# Mutating a minibinder against an Enterobacteriaceae NlpC/P60 domain-containing protein

Target NlpC/P60 domain-containing protein: MEWNKEAAIRLINARAGTRSQHACARYTREAIAAGGIRLDTTNLAKNYGSLLERAGFVKLWPGETILEGDVIVIQGITANEAGHMAMFNGSFWVSDFRQSKDIYPGPGYRKARPAYQIYRMK

Starting binder: MSEKFKERVREIIALYPKYSNNLYMLRNSTESKLKELKEEFKNDPKAVAKVQNLLEQLALIPSKPEELIDQDWNDMYEIKDQLEAFL

Computed backbone of the complex, before any changes:
């Protein structure tokens, strides 16, 4: 199955709402599936890193240029222990909503700055 | 948390339907009420820590109307969810 990141990006852009729907992992996983890659599932967004790697995504080094189709997994914070997952559409990080500010989806994340890892399908 | 603290939290949550079309008023009224809440409960370290955490998050949302963007609505509703968790 070849990676069709354009199809993944089209779906995640089309489905994104104006605010979080608390479904970031599902929306991102389904976008990845629209691109031809089926991930195993887990209950918490923060745990998707190993599932992405098993599917063929590789970790980016710190400072690498982010490209469309890249996927971020962010660890949890006290206010949201599940963490976060989103796909870069070339301009914004998108999941169940579009993030206009930065990699962090909300003010709790921006205050705490939890660890994150960006993944790319080669 | 005390029932008095929770009643004040409900008053802050009530700002959301009151200012549902005015992000500037919602953001700034919430901040003002959180500052009042912090002062009212200044002798309760657990309450102060909870309120201070929200004030620090709120400080990352612009206070000037020309700097507010649509994602600031999302950020305000994330703060509402945390306020609701105090109840």
């Amino acid at each position: 199955m070849e990676w069709n990141k354009e199809a993944a990006i089209r779906l995640i852009n089309a489905r994104a709402g104006t605010r979080s729907q608390h479904a970031c992992a599902r929306y991102t996983r389904e976008a990845i599936a629209a691109g031809g890659i089926r991930l195993d599932t887990t209950n918490l967004a923060k745990n998707y890193g190993s599932l992405l790697e098993r599917a063929g995504f590789v970790k980016l080094w710190p400072g690498e240029t982010i490209l469309e189709g890249d996927v971020i997994v962010i660890q949890g914070i006290t206010a949201n222990e599940a963490g976060h997952m989103a796909m870069f559409n070339g301009s914004f990080w998108v999941s169940d909503f579009r993030q206009s500010k930065d990699i962090y989806p909300g003010p709790g994340y921006r205050k705490a700055r939890p660890a994150y890892q960006i993944y790319r399908m080669k | 948390m005390s029932e008095k603290f929770k009643e004040r939290v409900r008053e802050i949550i009530a700002l959301y339907p009151k200012y549902s079309n005015n992000l500037y008023m919602l953001r700034n009224s919430t901040e003002s009420k959180l500052k009042e809440l912090k002062e009212e409960f200044k002798n309760d370290p657990k309450a102060v820590a909870k309120v201070q955490n929200l004030l620090e998050q709120l400080a990352l949302i612009p206070s000037k109307p020309e700097e507010l963007i649509d994602q600031d609505w999302n950020d305000m509703y994330e703060i509402k969810d945390q306020l609701e968790a105090f109840l």

All structures and binding outcomes here were predicted by computer rather than measured.

## Helices 3 and 4 near target Lys101, Pro107 and Lys111

The first mutant combined Asn53Glu and Glu78Leu. Binder Asn53 had hydrogen-bonded to target Lys111, and Glu78 had rested against target Pro107. Computed binding went down. The complex could not be modelled reliably, and either mutation may have been responsible.

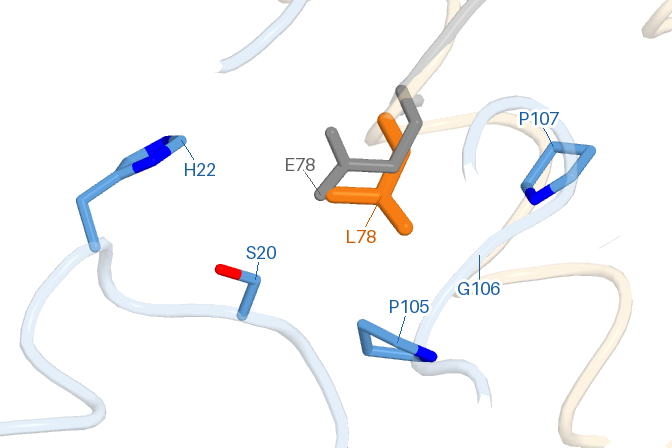
Glu78Leu near target Pro105, Gly106 and Pro107, with the old side chain gray, the new one orange and target residues blue. Throughout, dashed lines are the polar contacts of just the one model drawn; the text goes by what most predictions agree on, which may be fewer bonds.

Asp72Glu and Ile79Phe enlarged two helix 4 residues, which had respectively formed a salt bridge with target Lys101 and touched target Pro107. The pair was predicted to impair binding. The binder's placement became uncertain, perhaps because one larger side chain did not fit.

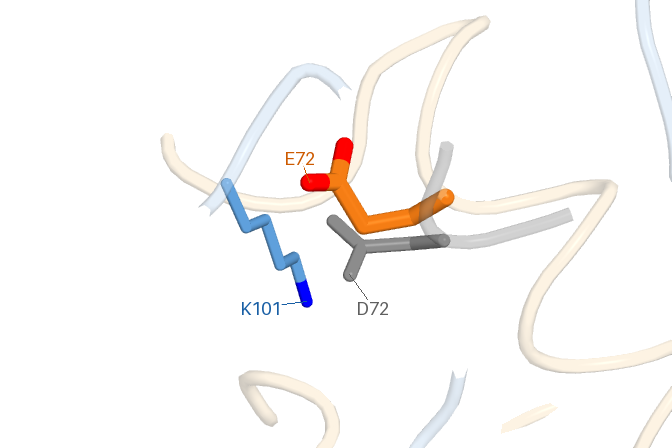
Asp72Glu near target Lys101, overlaid on the baseline's pose.

Val48Ala and Leu87Val trimmed binder residues that had no consistent target contact. Computed binding was essentially unchanged. The replacements also stayed clear of the target, which probably explains it.

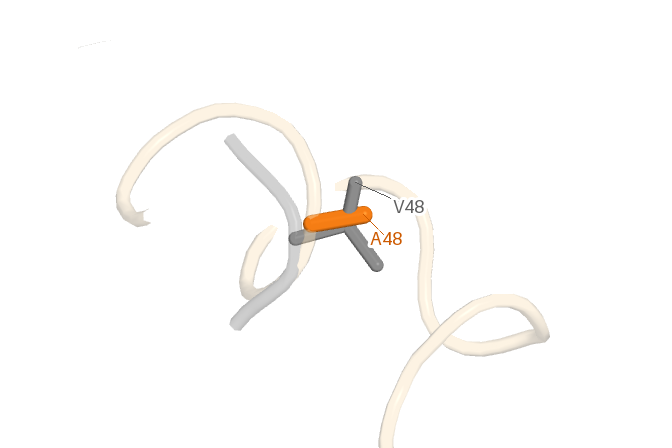
Val48Ala, with no target residue close enough to draw.

Glu56Val replaced a helix 3 glutamate that lay against target Lys111 and formed a salt bridge with it. This was predicted to destabilize the complex, and no dependable binding geometry emerged. Valine is short, uncharged and poorly suited to helices, so it likely could not stand in as the lysine's partner.

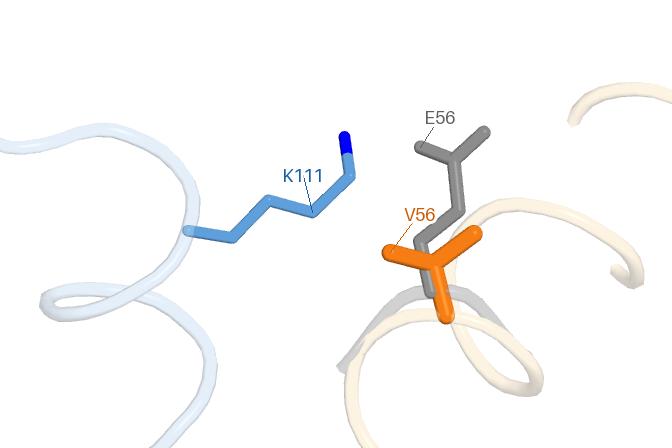
Glu56Val beside target Lys111.

Asp75Glu lengthened a binder side chain that had salt bridges to target Lys101 and Arg110 and touched target Pro107. Computed binding fell, and the model was too uncertain to assign contacts. Since the charge was preserved, this site seems to require aspartate's shorter reach.

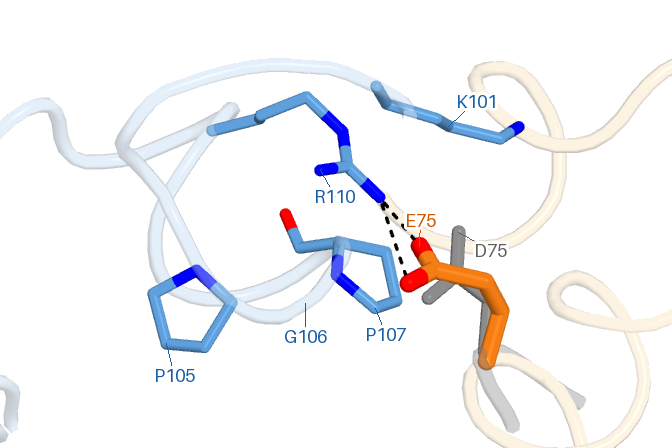
Asp75Glu among target Lys101, Pro107 and Arg110.

Leu60Phe altered a helix 3 residue nestled against target Arg110 and Lys111. It was predicted to improve binding and became the baseline. Phe60 kept both contacts, and its backbone gained a hydrogen bond to target Lys101. An aromatic ring plausibly offers these long, positively charged side chains a broader surface to lie on.

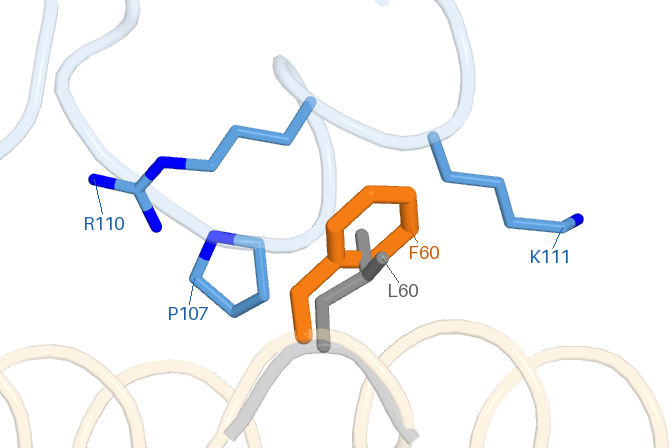
Leu60Phe near target Pro107, Arg110 and Lys111.

## The start of helix 4 and the target loops

Gln71Glu came with Tyr77Glu. Binder Gln71 had lain along target Gln99, Ser100 and Lys101, hydrogen-bonding to the backbone of the latter two, while Tyr77 had leaned on target Arg19. Computed binding dropped. Glu71 gained a salt bridge to target Arg110 but lacked the backbone bond to Lys101, and Glu77 made no lasting contact. Binder Asn74 also lost its contacts with target Phe97 and Pro105. These losses apparently outweighed the new charge pair.

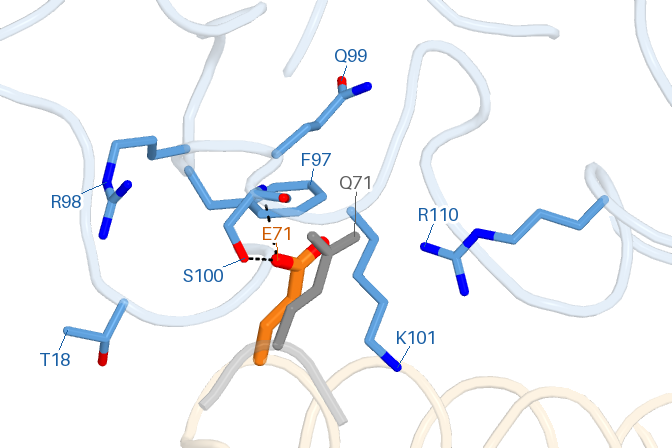
Gln71Glu near target Gln99, Ser100, Lys101 and Arg110.

Asn53Asp and Asp70Pro changed the binder asparagine bonded to target Lys111 and an aspartate that did not engage the target. Together they were predicted to stabilize the complex, and both were carried forward. Asp53 turned the hydrogen bond into a salt bridge, while Pro70 made no contact and binder Gln71 packed less against target Ser100. The added charge pair may have helped, as may proline stiffening the start of helix 4.

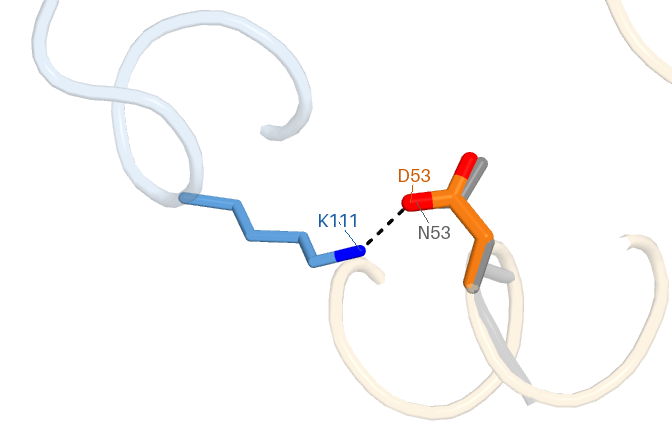
Asn53Asp beside target Lys111.

## Along helix 4 and across to helix 3

Tyr77His and Glu78Arg replaced the binder residues resting on target Arg19 and Pro107, respectively. Computed binding went down sharply, with no trustworthy arrangement of the chains. Arginine may have been repelled by this basic surface, and histidine offers a smaller ring than tyrosine.

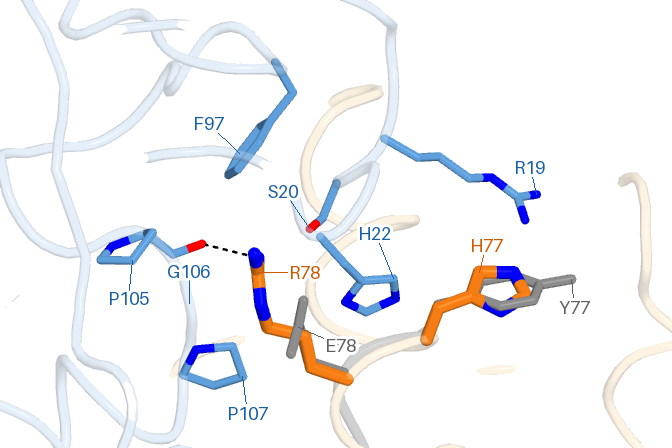
Tyr77His and Glu78Arg near target Arg19, His22 and Pro107.

Glu56Gln and Gln71Ile changed a binder salt-bridge partner of target Lys111 and the glutamine bonded to target Ser100 and Lys101. The prediction was a severely destabilized complex, whose contacts could not be read. Glutamine lacks the charge and isoleucine's side chain cannot hydrogen-bond, so either loss could have mattered.

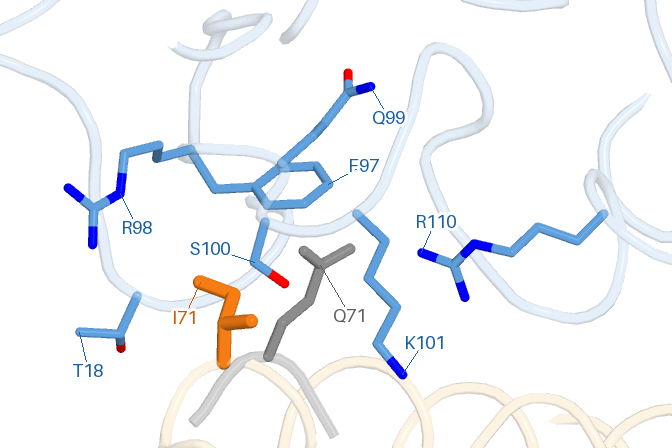
Gln71Ile near target Gln99, Ser100 and Lys101.

In the Tyr77Lys and Gln82Ile mutant, the outgoing residues had touched target Arg19 and Ala79, respectively. These mutations were predicted to impair binding greatly. The model did not settle on a position for the binder. Swapping a ring for a positive charge beside an arginine is one plausible cause, though Ile82 was not tested alone.

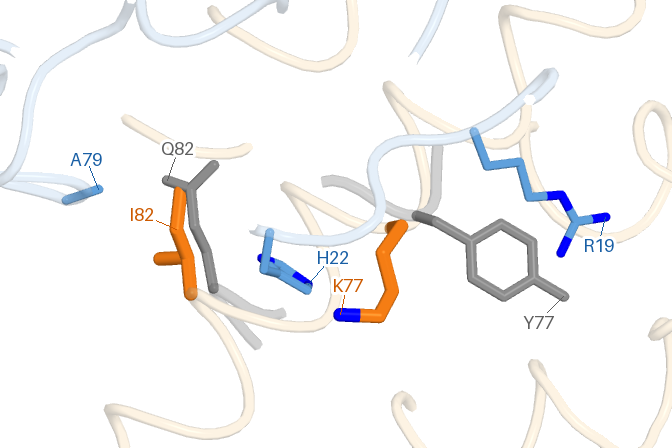
Tyr77Lys and Gln82Ile near target Arg19, His22 and Ala79.

Ile69Tyr was paired with Asn74Gln. Binder loop residue Ile69 had touched target Lys101, while Asn74 had packed against target Arg19 and Phe97 and bonded to the backbone of Ser20 and Pro105. Computed binding plunged. Tyr69 made no regular contact, Gln74 lost the Pro105 bond, and binder Gln71 stopped packing against target Lys101. The bulkier residues may have loosened the fit around that lysine.

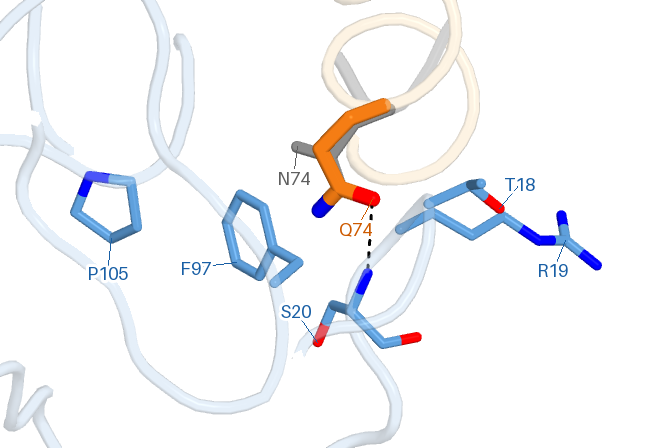
Asn74Gln near target Arg19, Ser20, Phe97 and Pro105.

Phe60Gln and Asp75Leu removed the binder ring lying on target Arg110 and Lys111 and the carboxylate bridging target Lys101 and Arg110. A large fall in computed binding followed, and the docking was unreliable. Target Arg110 would have lost two partners at once, a likely contributor.

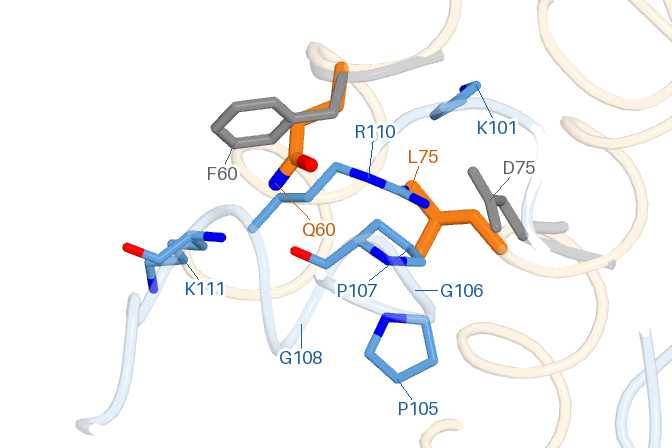
Phe60Gln and Asp75Leu near target Lys101, Arg110 and Lys111, overlaid on the baseline's pose.

Gln57Met was combined with Gln71Glu. Binder Gln57 had touched target Pro107, Gly108 and Lys111 and bonded to the Gly108 backbone, while Gln71 had bonded to target Ser100 and Lys101. The mutant was predicted to destabilize the complex markedly. Glu71 kept its hydrogen bonds and added a salt bridge to target Arg110, but Met57 lost the Gly108 bond and the Lys111 contact. Binder Phe60 lost its bond to target Lys101, although it and binder Glu78 gained contacts around target Pro107. Losing the amide at 57 may have shifted the fit, but Glu71 cannot be ruled out.

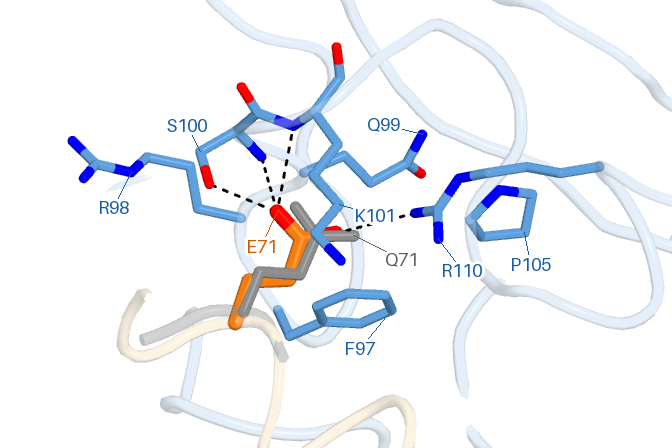
Gln71Glu near target Gln99, Ser100, Lys101 and Arg110.

Asn74Ala and Glu78Asp shortened two binder residues. The first had contacted target Arg19, Ser20, Phe97 and Pro105, and the second target Pro107. Computed binding went up, making this the baseline. Ala74 still touched target Arg19 but gave up both hydrogen bonds, and Asp78 stayed on target Pro107. The contacts do not explain the gain, although alanine favors helices and smaller side chains might allow a closer approach.

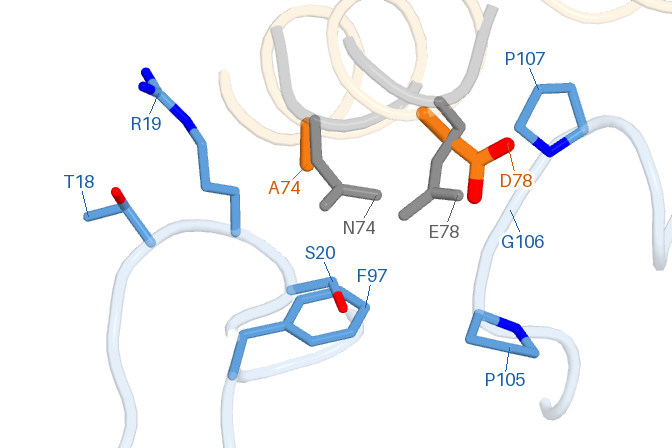
Asn74Ala and Glu78Asp near target Arg19, Phe97 and Pro107.

## The edges of the interface

Leu68Phe, in the loop before helix 4, and Ala85Arg, near that helix's far end, replaced binder residues with no persistent target contact. The combination was predicted to improve binding and was kept. Arg85 reached the backbone of target Ala79 with a hydrogen bond, while Phe68 stayed off the target. Binder Gln71 rearranged its bonds to target Ser100 and gained one to the backbone of target Tyr104. Arginine's reach probably extended the interface, though Phe68 may have helped indirectly.

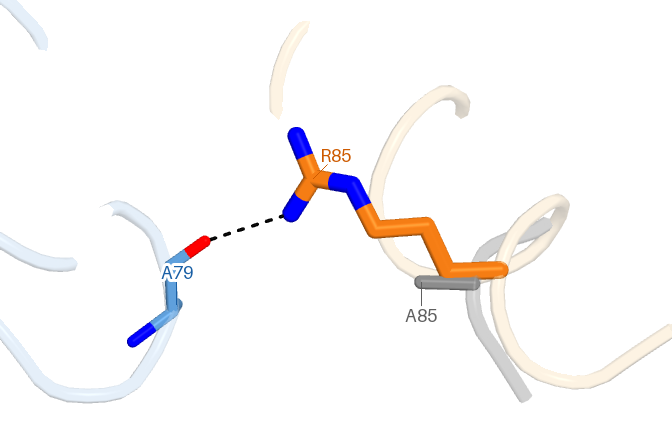
Ala85Arg beside target Ala79.

Glu56Arg and Asp72Glu changed binder residues that formed salt bridges with target Lys111 and Lys101, respectively. Computed binding fell steeply, and no credible pose was found. Arg56 would have put like charges together, consistent with the other substitutions that removed this acid, but Glu72 may share the blame.

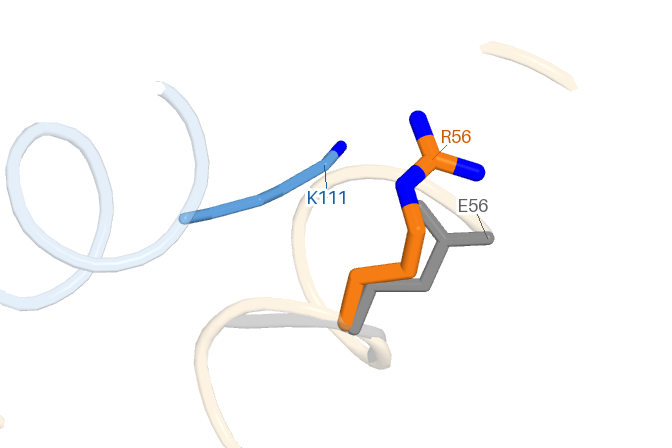
Glu56Arg beside target Lys111, overlaid on the baseline's pose.

## What the target wants

The best design carried Asn53Asp, Leu60Phe, Leu68Phe, Asp70Pro, Asn74Ala, Glu78Asp and Ala85Arg. Its interface was modelled confidently, and its computed binding was far above that of the starting binder.

Final binder: MSEKFKERVREIIALYPKYSNNLYMLRNSTESKLKELKEEFKNDPKAVAKVQDLLEQLAFIPSKPEEFIPQDWADMYDIKDQLERFL

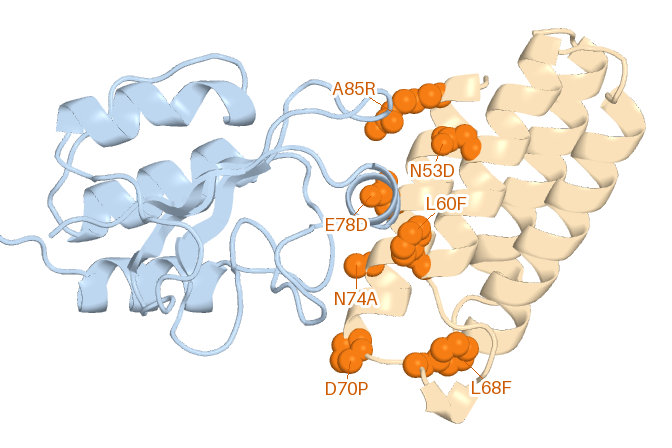
The final complex, with the target pale blue, the binder pale orange and the mutated side chains as orange spheres.

The predictions favored acids facing the target's basic patch: binder Asp53 and Glu56 for target Lys111, Asp72 for Lys101, and Asp75 for both Lys101 and Arg110. They also favored an aromatic ring at binder position 60, over target Arg110 and Lys111. Single mutations supported Glu56, Phe60 and Asp75, while the other preferences came from pairs and are less certain.

Elsewhere, the models favored binder glutamines at 57 and 71 bonding to the target backbone, Ile69 against target Lys101, and Tyr77 against target Arg19. Small side chains suited binder positions 74 and 78, and a long hydrogen-bond donor at 85 could reach target Ala79.

The predictions argued against removing or reversing the charge at binder position 56, lengthening Asp75, adding positive charge at 77 or 78, and adding bulk at 69, 72, 74 or 79. Even a new salt bridge, as with Glu71, did not raise computed binding when neighboring contacts were lost.